# Substitutions in a Nanobody Paratope Facing a C6 Finger Domain Protein

## The surface and the starting nanobody

The nanobody covered a mixed patch of helices and loops on a C6 finger domain protein from leotiomyceta, a large group of fungi. The target sequence may be only one domain of the full protein.

Target sequence: MINVNRSLFKLAFTNPCLMHASLAVALTYDRYLNTSSSSPRSLEECYHWSQSTALFNKKLREPVKTQDKDPIWGTAAALAVLTFSSPDAYRPEDSWPLKTGDDHLDWVSMISGKMSLWNMVDPLRNDSLFRVMAVTIAQMQAPLPDVGVEGIPEALASICQLNQTSTSESPYFYAAHAVSQILYLPDSEVTTGQTQLFTHRIEGPFKELLLSRDPVALLLLYIWYRKAGRSIWWVELRARVECPAICLYLQRYHADDVAVHALLQSDITIR

Starting nanobody sequence: QVQLQESGGGLVQPGGSLRLSCAASGTNFRYSTLGWYRQAPGKERELVASIPRSGHRNYAESVEGRFTISRDNVKNTLYLQMNSLKPEDTAMYYCRDFSSGSWGQGTQVTVSS

The predicted pose of the binder on its target:
Amino acid sequence: MINVNRSLFKLAFTNPCLMHASLAVALTYDRYLNTSSSSPRSLEECYHWSQSTALFNKKLREPVKTQDKDPIWGTAAALAVLTFSSPDAYRPEDSWPLKTGDDHLDWVSMISGKMSLWNMVDPLRNDSLFRVMAVTIAQMQAPLPDVGVEGIPEALASICQLNQTSTSESPYFYAAHAVSQILYLPDSEVTTGQTQLFTHRIEGPFKELLLSRDPVALLLLYIWYRKAGRSIWWVELRARVECPAICLYLQRYHADDVAVHALLQSDITIR
Amino acid sequence: QVQLQESGGGLVQPGGSLRLSCAASGTNFRYSTLGWYRQAPGKERELVASIPRSGHRNYAESVEGRFTISRDNVKNTLYLQMNSLKPEDTAMYYCRDFSSGSWGQGTQVTVSS
């Protein structure tokens, strides 16, 4: 990976959109290392993020040349990290799902936008700097079951109303399976690709459940945050705020929901 | 199979009120999260209000204070009381069972002077 990082660094020096995105991510990671609580982005982080977005959008309005494919993909991936690591508040009390409105979960749209570039740039093409990520991509795109509940903890399948005949017609189906793939792994064995199996499968009906503050969907996201956030630094930045916010929401507005609280307190949410 | 049927739409003057109903069948209604969406011509559908099984109500900012969502788990019926209606509220209103992913056919609400 040292040779890939060196090549990526050289590529950034000739591609301003990638340079700004890389600097924003590096500053975000530095802030992550130096704080244990949510804190605002610095003006320098915001500057680089804004510049990267503007330059990236300009580049996408032009025909994409072969030499632009790696910078475009690298920038899109970095912008997805920046969006995901930017919770809508710094205190749980001010955060979605406690905060009202319907303009939340912008990271879902960012991931969809990143993946829509796949066919244009082909990150696994033979001359791509990103070929070394083939294992990560395979994990992110791993097939989930077509039917049934094998691999899902019984209590989780039950609260999602999933059984042996359930399919993707249930809005909980893919989310429940994707979360269950990492639950029993040691934290040291949870990879970025495995965590992305969840985030790359929740567009559509499950996102609608989250926006509606459905307690079962919130619980699935909470369980995923608690697991993935221990292994993936940019997930932890959002989880620091949204996990307590989800917990407060469920305690405040669903206090009498025995099944939800049993799972919230259970060994499935192992720390 | 889940069936959702809306009613109660119509033409109303600004400042007026309407009450929408959504009758549900074939669903596990009391355990479902339910809500209302609306779609104005040429616009995307937007969430108006939702009510999970606990009964805790959630609203879009544009309707908070004016609209009230409620549910009757005995009659399997979802309601939307719309007060202080504005021309911007003109849209097709859809009932949604989030837990099954089902939609109603919609009921038209028109607010014009």

Residues are numbered sequentially along each chain, not by an antibody scheme. Structures and outcomes alike were computed, not measured: each mutant was modelled against the target and judged at the interface.

The target patch combined acidic residues (E208, D214, D257), aromatic ones (Y172, Y249, Y253), prolines (P171, P205, P215) and the exposed residues S212, R213 and H254. In the starting model, the binder's R53 and R96 formed salt bridges with D257 and E208. Its T33 hydrogen-bonded to D214, S50 to the backbone of S212, and N58 to Y249. F98 in CDR3 packed against E208, L209 and S212.

## S32N

The S32N mutant was predicted to bind worse, so the starting nanobody remained the parent sequence. S32, in CDR1, had no steady contact with the target. Its replacement, N32, made only a light contact with the target's Q161. Asparagine is larger and still polar, but the contacts do not explain why the change was unfavourable.

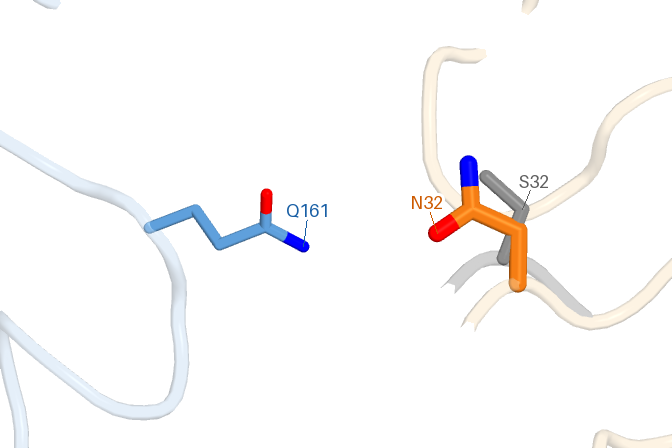
Close-up of S32N near the target's Q161, with the old side chain in gray, the new one in orange and the target residue in blue. Each close-up shows one of several predicted models, with close polar atoms joined by dashes; the text goes by what most predictions agree on, which may be fewer bonds.

## R53K and S99G

The double mutant R53K, S99G was much less likely to bind, by the model, and the parent sequence was unchanged. R53, in CDR2, had formed a salt bridge with the target's D257, while S99, in CDR3, lightly touched P171, Y172, L209 and D214. The mutant could not be placed reliably on the target. Lysine keeps the positive charge, so charge alone does not account for the result. Glycine removes the side chain at position 99, but the two effects cannot be separated.

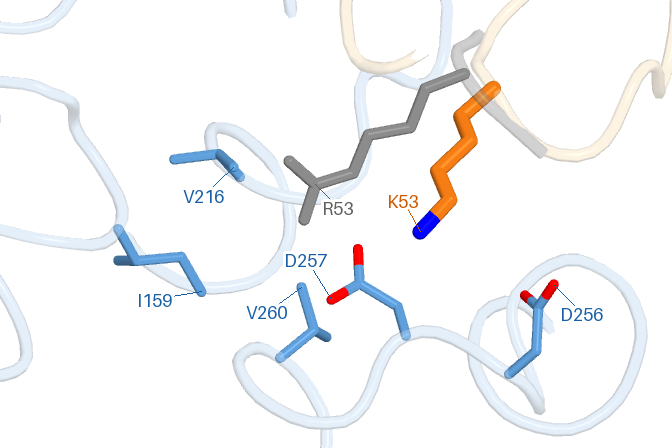
Close-up of R53K with the target residues I159, V216, D256, D257 and V260.

## S50R

Substitution S50R was predicted to be severely damaging, and the parent sequence stayed in place. The CDR2 serine had packed against the target's S212 and hydrogen-bonded to its backbone. With arginine there, the model gave no dependable placement. The likely reason is size: a long side chain replaced a very small one at a close contact.

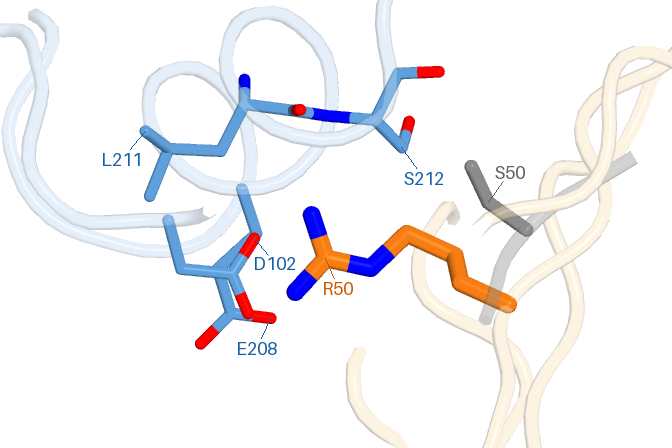
Close-up of S50R with the target residues D102, E208, L211 and S212.

## S50F

Phenylalanine at the same position, S50F, was also predicted to impair binding severely, leaving the parent sequence as before. The serine's contacts with S212 were again at stake, and the mutant's binding pose was again uncertain. Phenylalanine is bulky and cannot form a side-chain hydrogen bond, so it probably could not stand in for serine.

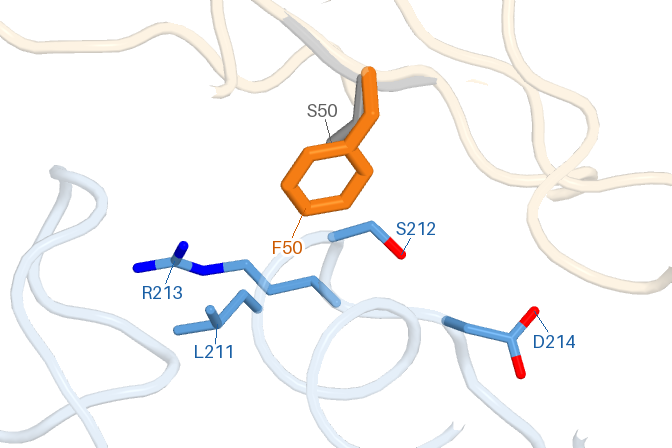
Close-up of S50F, laid onto the earlier design's pose, with the target residues L211, S212, R213 and D214.

## S54L and S100Q

The pair S54L, S100Q was predicted to bind worse, and the parent sequence was retained. In CDR2, S54 had hydrogen-bonded to H254 and to the backbone of Y253, both on the target. S100, in CDR3, had only brushed E169 and P171. No trustworthy arrangement emerged for the mutant. Leucine's side chain cannot form hydrogen bonds, which may have contributed, although the share due to S100Q is unknown.

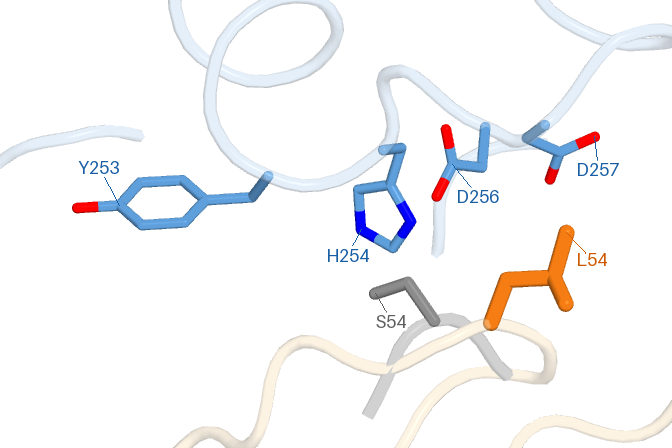
Close-up of S54L with the target residues Y253, H254, D256 and D257.

## S50N

With S50N, the modelled interface deteriorated greatly, and the parent sequence was kept. Asparagine is polar, like the serine that had bonded to the backbone of S212, yet the model did not settle on a credible pose. Since asparagine is also larger than serine, limited room beside S212 is a plausible cause.

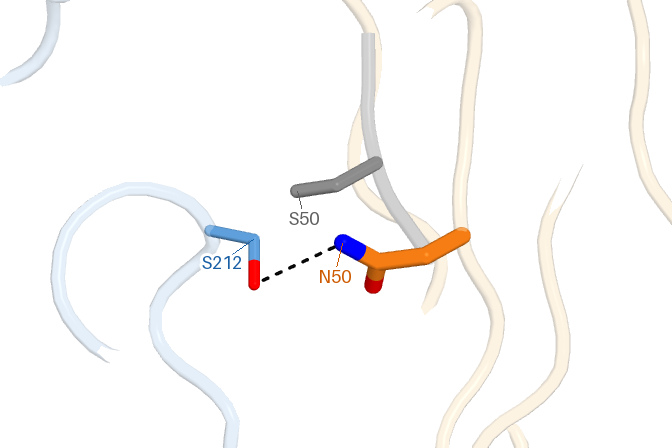
Close-up of S50N with the target's S212.

## Y31P

The Y31P mutant was far less likely to bind, by the model, and did not replace the parent sequence. Y31, in CDR1, had made only slight contact with the target's Q161, so the lost contact seems too small to explain the effect. Proline restricts the backbone and may have disturbed the loop; the mutant's position on the target was left unresolved.

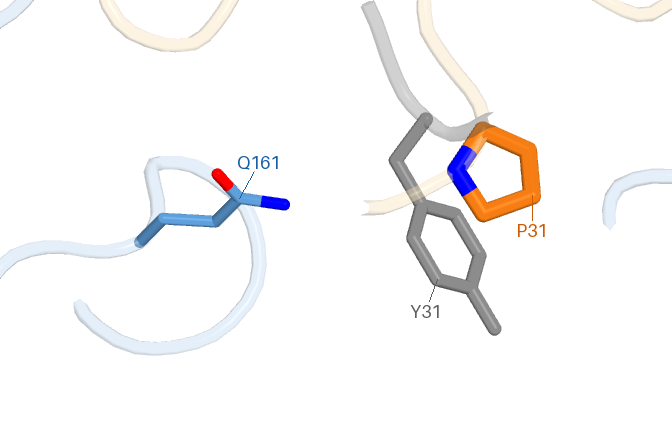
Close-up of Y31P with the target's Q161.

## N58I

Substitution N58I was predicted to improve binding, and the mutant became the new parent sequence. N58, in CDR2, had packed against the target's R213 and hydrogen-bonded to Y249. I58 kept the packing but lost that bond, while the binder's H56 gained one to Y249. S50 no longer bonded to the backbone of S212, and the binder's E61 came near D102, a residue of like charge. The gain may reflect a nonpolar side chain suiting this packing position, with H56 now serving Y249.

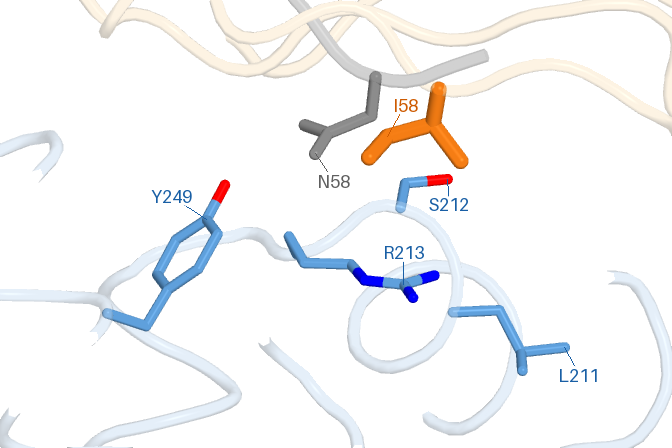
Close-up of N58I with the target residues L211, S212, R213 and Y249.

## N28E and I58T

Together, N28E and I58T were predicted to be highly damaging, so the parent sequence carrying I58 was kept. N28, in CDR1, had lightly touched the target's Q161, and I58 had packed against R213. The model offered no reliable pose for the double mutant. Threonine is smaller and more polar than isoleucine, and glutamate brings a negative charge to position 28; either change, or both, could be responsible.

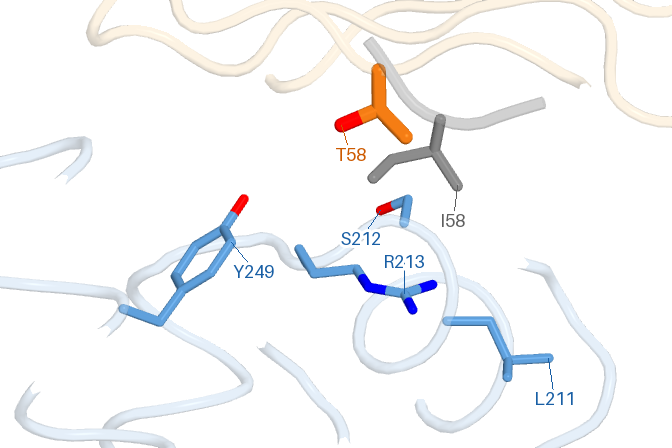
Close-up of I58T with the target residues L211, S212, R213 and Y249.

## S50N in the I58 parent

Repeated in the new parent sequence, S50N was predicted to impair binding, and it was not carried forward. Here S50 had packed against the target's S212 and hydrogen-bonded to it. This time the mutant could be placed: N50 still packed against S212 but lost the bond, while N28 gained one to Q161. The distant gain evidently did not compensate, perhaps because the larger asparagine fitted less well beside S212.

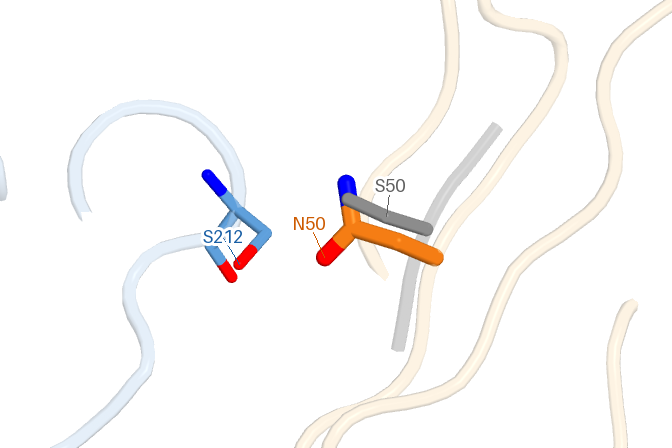
Close-up of S50N in the I58 parent with the target's S212.

## S99V

The S99V mutant was more likely to bind, by the model, and became the parent sequence. In CDR3, S99 had made only glancing contact with the target's P171, Y172, L209 and D214. V99 packed firmly against Y172. Valine is larger and more nonpolar than serine, which probably suited it to the aromatic ring.

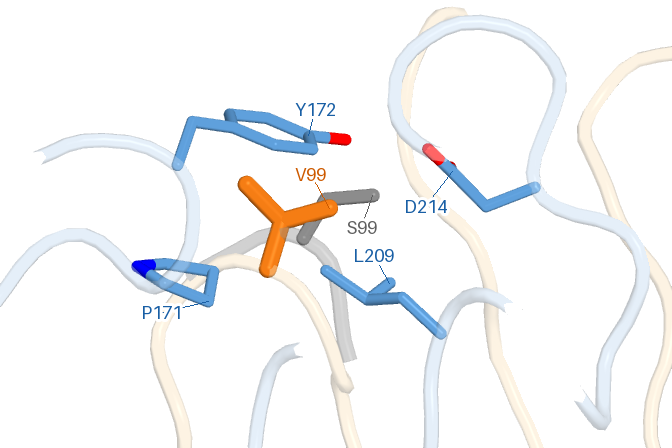
Close-up of S99V with the target residues P171, Y172, L209 and D214.

## T33R

Substitution T33R was predicted to worsen binding greatly, and the parent sequence was unaltered. T33, in CDR1, had packed against the target's L209 and D214 and hydrogen-bonded to D214. Arginine's positive charge might have been expected to suit D214, yet no convincing pose was found. Its much greater bulk is the likelier difficulty at this close contact.

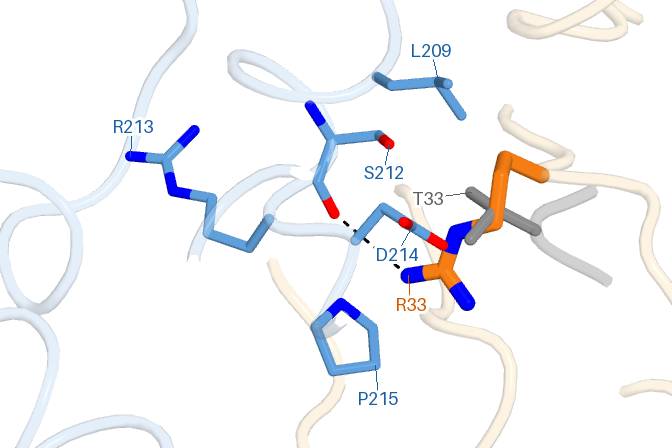
Close-up of T33R with the target residues L209, S212, R213, D214 and P215.

## Y31W and R53W

The double mutant Y31W, R53W was predicted to bind much worse, and the parent sequence remained in use. Y31 had no steady contact in this parent, whereas R53 packed against the target's P215 and formed a salt bridge with D257. The model could not position the mutant with confidence. Tryptophan is uncharged and cannot form that salt bridge, a probable part of the loss, though Y31W was not tested separately.

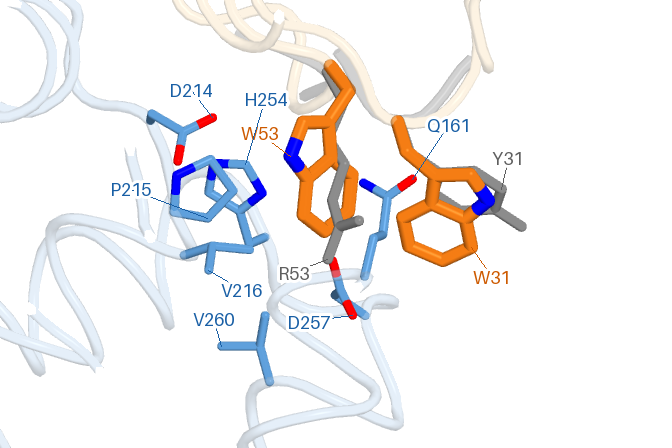
Close-up of Y31W and R53W, laid onto the earlier design's pose, with the target residues Q161, D214, P215, V216, H254, D257 and V260.

## P52T and G101Q

The pair P52T, G101Q was predicted to be advantageous, and the mutant became the parent sequence. In CDR2, P52 had packed against the target's R213; T52 kept that contact, packed against H254 and hydrogen-bonded to it. In CDR3, G101 had no steady contact, whereas Q101 bonded to the backbone of E169 and packed against P171 and P205. S50's bond to S212 and S54's packing on Y253 were lost, and E61 no longer sat close to D102. The new polar side chains probably outweighed the lost contacts, but their separate contributions are unknown.

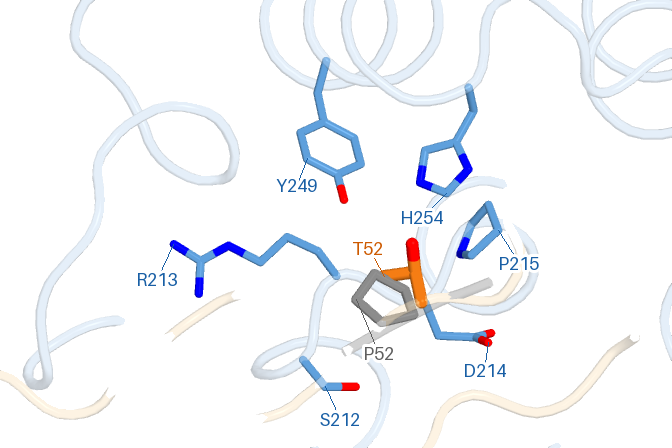
Close-up of P52T with the target residues S212, R213, D214, P215, Y249 and H254.

## The final nanobody

The best design overall was this last parent sequence, carrying P52T, N58I, S99V and G101Q. It was predicted to bind far better than the starting nanobody, with a confidently modelled interface.

Final nanobody sequence: QVQLQESGGGLVQPGGSLRLSCAASGTNFRYSTLGWYRQAPGKERELVASITRSGHRIYAESVEGRFTISRDNVKNTLYLQMNSLKPEDTAMYYCRDFVSQSWGQGTQVTVSS

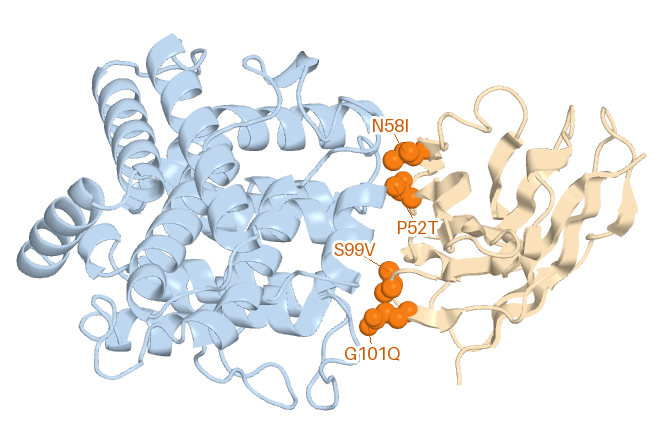
The whole final complex, with the target in pale blue, the binder in pale orange and the side chains that differ from the start shown as orange spheres.

## What this target wants from a binder

The predictions favor a binder that matches the target's acidic residues while filling the spaces between them with side chains of suitable size. Arginines at 53 and 96 paired with D257 and E208. Both replacements of R53 fared much worse, though each came with a second substitution; R96 was never varied.

Close to S212 and D214, small polar side chains were favored. At position 50, serine was preferred to asparagine, arginine and phenylalanine, and at position 33, threonine to arginine. Bulk is best avoided at both. S54 appeared useful for its bonding to H254, although leucine was tried there only alongside S100Q.

Nonpolar side chains were favored at 58, where isoleucine packed on R213, and at 99, where valine met Y172. F98 also packed on this surface but was not tested. Threonine at 52 and glutamine at 101 were favored as a pair, reaching H254 and the E169 to P171 loop. In CDR1, proline at 31 and asparagine at 32 are best avoided, even though neither parent residue made a strong contact.